Engineer: The target is an RNA helicase from Bacillota, possibly a single domain of it: MFTVKIMNEFIHSPLWIYDEDSIIDEPEFIANDARLQDLCNKVENMFSSYYEFDSHNEPCWFNHEKEKAEKNIMLKLISCIKERLAEINDGNFVVEDLETERLKNL

The starting design is a 77-residue minibinder: QYRYLPGEPTKEDREEYRELIKKHLIRMKEKGIEYNDENVKKMLREVKSEATAKKVSLAPIVFEALYKEYEEIMKNQ

Folding the sequences together gives this model.
């Protein structure tokens, strides 16, 4: 039984696979699920677009206004990810969603 | 509420990424590659592909490294 944690991060899939306290590679049935990976790529690209370099006179800057403006789109994508995870889960993992509540409070 | 960071990097991971970012910033300056959003994102994806640890929360490392190295490398004309 492993844990799939959902958390947005710069240039990383929102999925973080844990065996207890250790991050492990995505199992093949997750890594090879085209629908799930397409959704994860969209989330990754959208979240990564909130990072701006050479903006606002800073070498790096996080665009909080853009994230807030786009939160409903991100919430829908996360919801779709959770739905697909539920469809392919034969009791092999639990999901820990670390994004939905944060996004709602933006 | 306290947010648990996925893929928290070790001290060794942070050092590796910082050195890779520094190396790539030096390369950008030597090649005359402009520091802008597109080029930096491309550089950071290259850094990630070269790094040992792939499954890490990268953003804090990137912010720390860029704030530290940007002035030394990119501002020194």
């Amino acid at each position: 039984m492993f844990t799939v944690k959902i958390m947005n991060e710069f240039i990383h899939s929102p999925l973080w696979i844990y065996d207890e306290d250790s991050i492990i590679d995505e199992p093949e049935f997750i890594a090879n699920d085209a629908r799930l990976q397409d959704l994860c790529n969209k989330v990754e690209n959208m979240f990564s677009s909130y990072y701006e370099f050479d903006s606002h006179n800073e070498p790096c800057w996080f665009n909080h206004e853009k994230e807030k403006a786009e939160k409903n789109i991100m919430l829908k994508l996360i919801s779709c990810i959770k739905e697909r995870l539920a469809e392919i889960n034969d009791g092999n993992f639990v999901v820990e969603d670390l994004e939905t509540e944060r996004l709602k409070n933006l | 509420q306290y947010r648990y960071l996925p893929g928290e990097p070790t001290k060794e991971d942070r050092e590796e990424y910082r050195e890779l970012i520094k190396k790539h910033l030096i390369r950008m300056k030597e090649k005359g590659i402009e520091y802008n959003d597109e080029n930096v994102k491309k550089m950071l994806r290259e850094v990630k592909s070269e790094a040992t640890a792939k499954k890490v929360s990268l953003a804090p490392i990137v912010f720390e490294a860029l704030y530290k190295e940007y002035e030394e490398i990119m501002k020194n004309q």

How does it sit?

Analyst: All structures and binding effects here come from computed models of the complex, not measurements. The binder's second and third helices cover target Phe10, Ile11, Tyr51, Phe53, Pro59 and Cys60, while its N-terminal loop lies along target Met7, Trp16 and Tyr18. Each mutant is built on the best design so far, the reference, and compared with it.

Engineer: True or false: the binder replacements Y35F, D37A, A59Q and F63L together would favor binding.

Analyst: False; they are predicted to disfavor it strongly. Binder Tyr35, Asp37 and Ala59 hydrogen-bond to target Pro59, Phe53 and Glu9 respectively, and all three bonds disappear. Binder Leu63 keeps target Cys60 but loses Tyr51 and Trp61. The cost cannot be assigned to any one change.

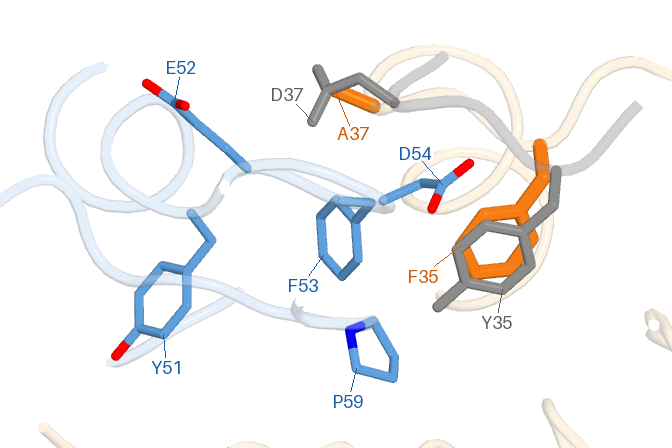
Y35F and D37A near target Phe53, Asp54 and Pro59, with old side chains gray, new ones orange and target residues blue. Here and below, any dashes link polar atoms that lie close in one sampled model; the text goes by what most predictions agree on, which may be fewer bonds.

Engineer: What is the expected effect of Y67F with Y70W?

Analyst: Essentially none is expected. Without its hydroxyl, binder residue 67 loses hydrogen bonds to target Glu58 and Cys60, but both new rings still rest against target Pro59. Those bonds look dispensable, unless the tryptophan compensates.

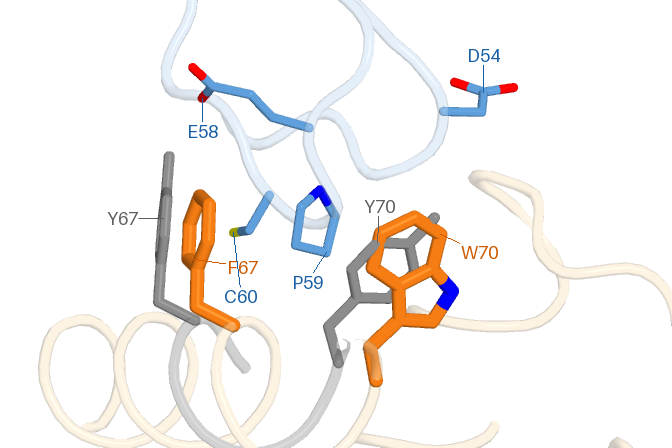
Y67F and Y70W beside target Glu58, Pro59 and Cys60.

Engineer: Does K54R with Y70D weaken the interaction?

Analyst: No, the predicted interaction is essentially unaffected. Binder residue 54 only grazes target His12 in either form, and binder Asp70 still meets target Pro59, suggesting that this contact does not require a ring.

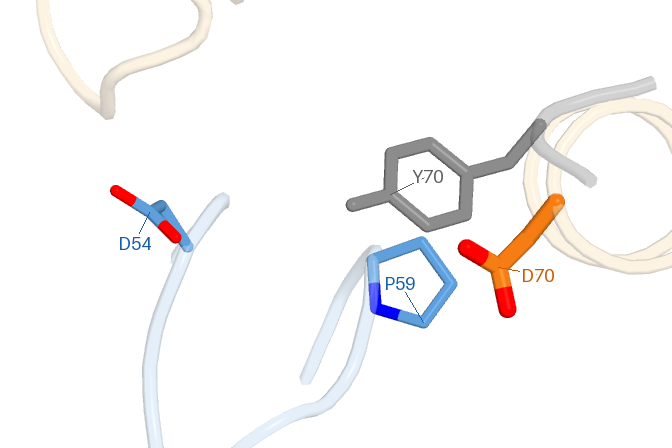
Y70D beside target Asp54 and Pro59.

Engineer: How does the mutant with P6N and A59V compare in affinity?

Analyst: It is predicted to fall short of the reference. Binder Pro6 lies against target Met7 and Trp16, a nonpolar contact that asparagine gives up. Binder Val59 adds contact with target Phe10 but loses the backbone hydrogen bond to target Glu9. Either loss could be responsible.

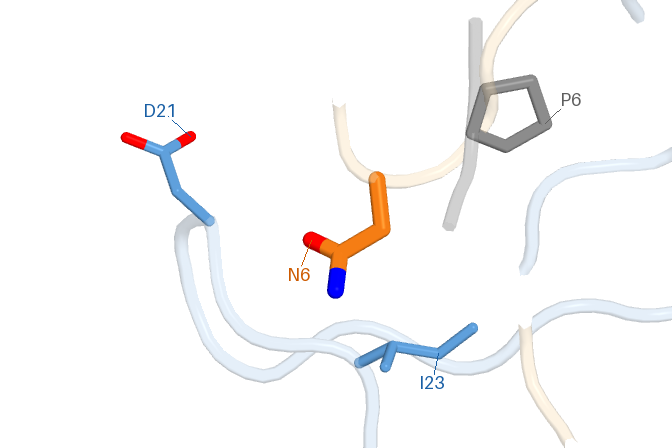
P6N near target Asp21 and Ile23, with the old binder laid onto the new pose.

Engineer: Describe how the mutant with R45L and S57P binds.

Analyst: More weakly than the reference, in the model. Binder Leu45 still touches target Ile11 but cannot replace arginine's salt bridge to target Glu44. Binder Pro57 loses serine's hydrogen bond to target Glu9. Two acidic groups thus lose partners, a plausible cause.

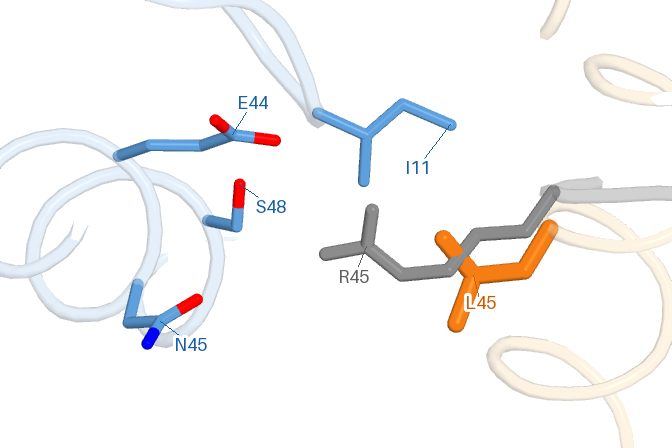
R45L among target Ile11, Glu44, Asn45 and Ser48.

Engineer: In what direction, if any, would R3Q, D37V, K54F and Y67R move binding?

Analyst: Sharply downward, by prediction. In the reference, binder Arg3 pairs with target Glu99, and binder Asp37 and Tyr67 hydrogen-bond to the target's backbone. The mutant cannot be placed reliably, so no new contacts explain the drop.

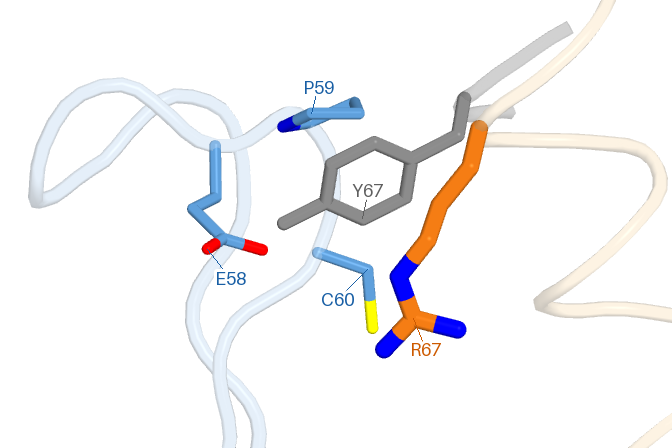
Y67R beside target Glu58, Pro59 and Cys60.

Engineer: True or false: R3E, P6R, K54E and L58Y would favor binding.

Analyst: False; predicted binding is about unchanged. Binder residue 3 loses its contacts, including the salt bridge. Binder Arg6 trades target Met7 and Trp16 for Tyr18, Glu20 and Asp21, while binder Tyr58 keeps the backbone bond to target Glu9 and adds contact with Phe10. Gains may offset losses.

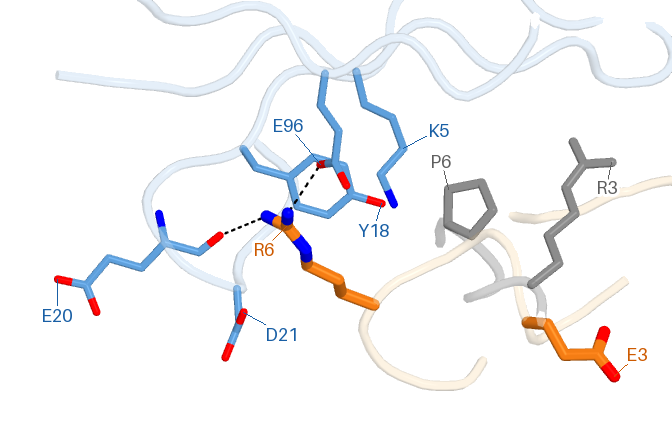
P6R and R3E with target Lys5, Tyr18, Glu20 and Asp21, the old binder laid onto the new pose.

Engineer: What effect is expected from R3M, L58R, F63M and L66V?

Analyst: They are expected to diminish binding greatly. Binder Leu58 normally covers target Ile11, and binder Phe63 and Leu66 gather around target Cys60. Disturbing so much nonpolar packing at once may be the trouble, but there is no trustworthy pose to check.

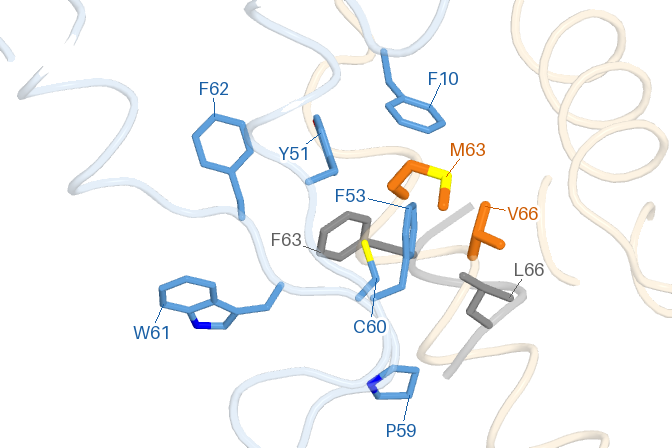
F63M and L66V near target Tyr51, Phe53, Cys60 and Trp61.

Engineer: Does D37N with Y70F weaken the interaction?

Analyst: No, the modelled interaction tightens, and this mutant becomes the reference. Binder Asn37 keeps the hydrogen bond to the backbone of target Phe53, adds one to Asp54 and touches Glu52. A neutral amide that can donate hydrogen bonds probably suits those acidic neighbors better than aspartate does. Binder Phe70 stays on target Pro59. Neither replacement appears alone, so the credit is uncertain.

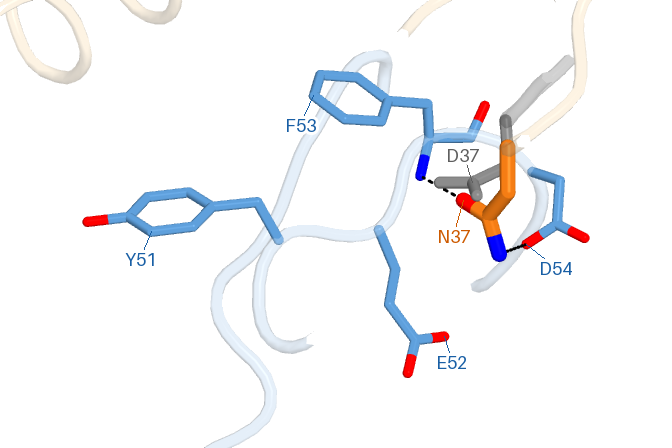
D37N beside target Glu52, Phe53 and Asp54.

Engineer: How does the mutant with P6W, L44Y, R45V and Y67K compare in affinity?

Analyst: Its predicted affinity falls far short of the reference, and the pose shifts. Binder Trp6 moves to target Tyr18 and Ile23, and binder Tyr44 loses target Phe53. Valine forfeits the salt bridge to target Glu44, while lysine only skims the target's Glu58 to Cys60 stretch.

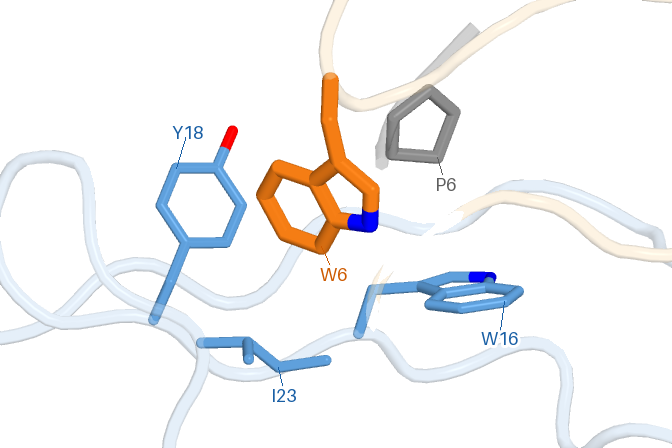
P6W near target Trp16, Tyr18 and Ile23, with the old binder laid onto the new pose.

Engineer: Describe binding with K29R, S57Q, L66V and Y67H.

Analyst: It is computed to be tighter than for the reference, so all four carry forward. Binder Gln57 reaches target Met7, binder Val66 exchanges target Phe53 for Pro59, and binder Pro6 gains target Lys5 and Leu98. This packing may outweigh the hydrogen bonds lost by binder His67, which retains only target Pro59. Binder residue 29 makes no lasting contact either way. Evidently L66V is tolerated in this company.

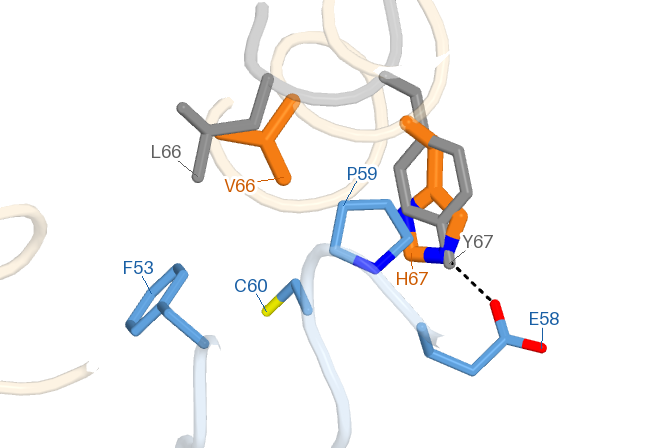
Y67H and L66V beside target Phe53, Glu58, Pro59 and Cys60.

Engineer: Which way, if any, would N37M, K41G, L44F and K48R move binding?

Analyst: Steeply downward in the prediction, with a different pose. Binder Lys41 lies across target Phe10 and Phe53 and hydrogen-bonds to the backbone of target Ser48 and Tyr51. Glycine loses all that and tends to destabilize helices. Binder Met37 loses its hydrogen bond to target Phe53, and binder Phe44 leaves that residue. A new salt bridge from binder Arg48 to target Glu9 apparently cannot compensate.

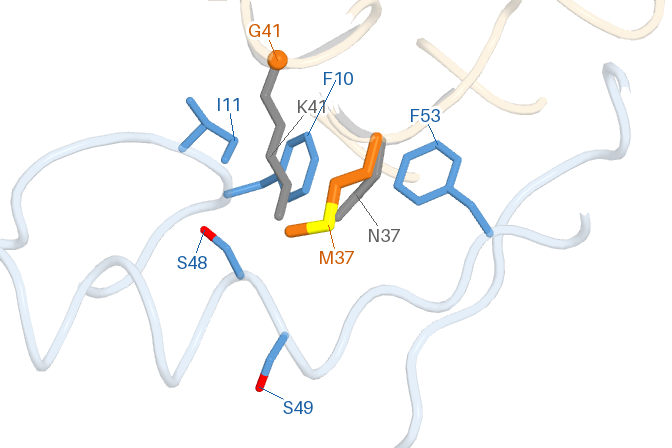
N37M and K41G near target Phe10, Ser48 and Phe53, with the old binder laid onto the new pose.

Engineer: True or false: N36D, R45E, V66T and F70L would favor binding.

Analyst: False; they are predicted to disfavor it heavily. No dependable pose emerges, so the reasons are conjecture. Binder Glu45 would face target Glu44 with a like charge where there was a salt bridge, and binder Thr66 would bring a hydroxyl into the packing on target Pro59 and Cys60.

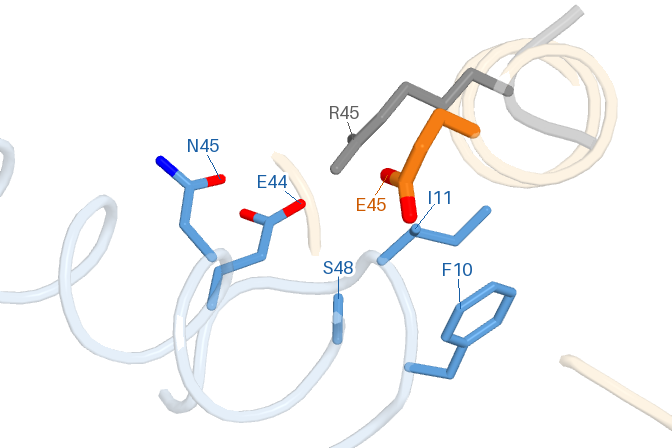
R45E near target Ile11 and Glu44, with the mutant laid onto the earlier pose.

Engineer: What is the expected effect of L58I with V66T?

Analyst: Binding is expected to diminish greatly, again without a credible pose. Binder Leu58 touches target Phe10 and bonds through its backbone to target Glu9, an arrangement that isoleucine's branching near the backbone might disturb. Both mutants containing V66T fare badly, which casts suspicion on it without isolating it.

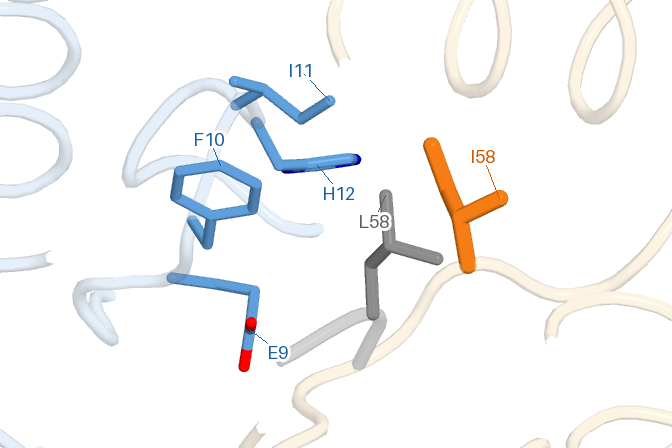
L58I near target Glu9, Phe10 and Ile11, with the mutant laid onto the earlier pose.

Engineer: Do P6L, K48V, K55T and F70L weaken the interaction?

Analyst: Yes, severely, according to the model. Binder Leu6 gives up proline's contacts with target Lys5, Met7, Trp16 and Leu98. Replacing the lysines removes a hydrogen bond to the backbone of target Ile11 and a salt bridge to target Asp25. Binder Leu70 still meets target Pro59, so the other changes look likelier causes.

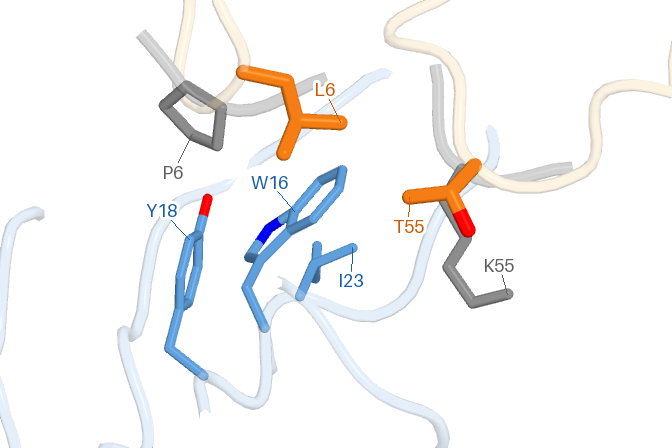
P6L and K55T near target Trp16, Tyr18 and Ile23, with the old binder laid onto the new pose.

Engineer: How does the mutant with G7R and L58F compare in affinity?

Analyst: It is predicted to fall far below the reference. Binder Gly7's backbone hydrogen bond to target Tyr18 vanishes, and neighboring Pro6 loses target Lys5, Tyr18 and Leu98. Binder Phe58 retains leucine's contacts, and tyrosine there is tolerated in an earlier mutant. That points toward G7R, perhaps because the loop needs glycine's conformational freedom.

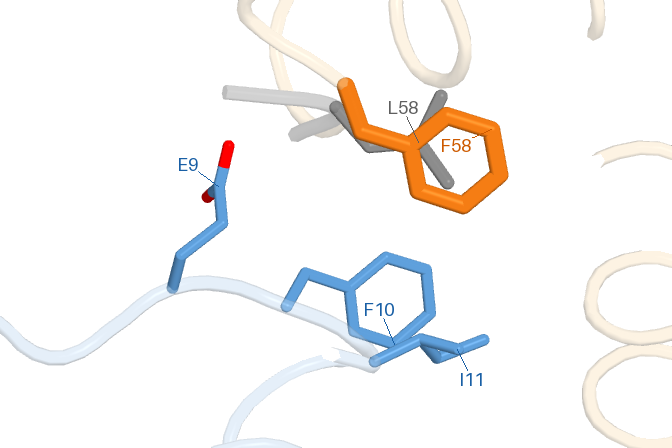
L58F beside target Glu9, Phe10 and Ile11.

Engineer: Which design is best overall?

Analyst: The one carrying K29R, D37N, S57Q, L66V, Y67H and Y70F. It is predicted to bind better than the start, with a confidently modelled interface: QYRYLPGEPTKEDREEYRELIKKHLIRMREKGIEYNNENVKKMLREVKSEATAKKVQLAPIVFEAVHKEFEEIMKNQ

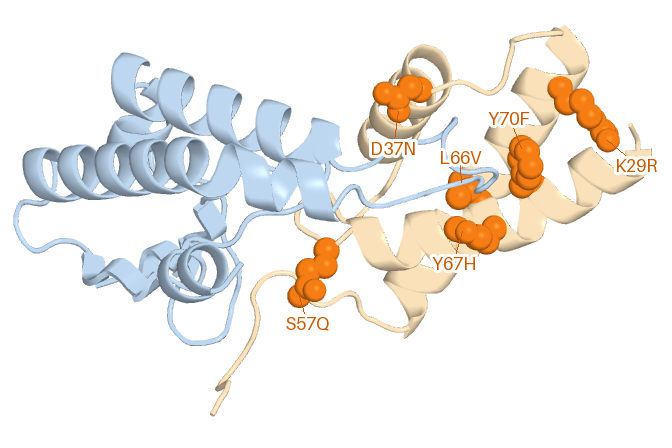
The final complex, with the target pale blue, the binder pale orange and side chains that differ from the start as orange spheres.

Engineer: What does this target want from a binder?

Analyst: Since the replacements come in groups, preferences at single positions are inferences. The predictions favor nonpolar cover for target Phe10 and Phe53, supplied by binder Val40, Leu44, Leu58, Val62 and the long side chain of Lys41. Target Pro59 and Cys60 take binder Tyr35, Phe63 and an aliphatic residue at 66. Binder positions 67 and 70 are more permissive, although the tolerated residues at 67 all have rings.

Around that core, the predictions favor a neutral amide at binder position 37, small Ala59 with its backbone bond to target Glu9, and binder Lys41 and Lys48 bonding to the target's backbone. Binder Arg45 and Lys55 provide positive partners for target Glu44 and Asp25. Binder Pro6 and Gly7 fit the surface around target Trp16 and Tyr18, with binder Gln57 on target Met7.

They argue against combinations that crowd binder positions 7 or 59, strip the positive side chains from 41, 45 or 55, or put a polar group at 66.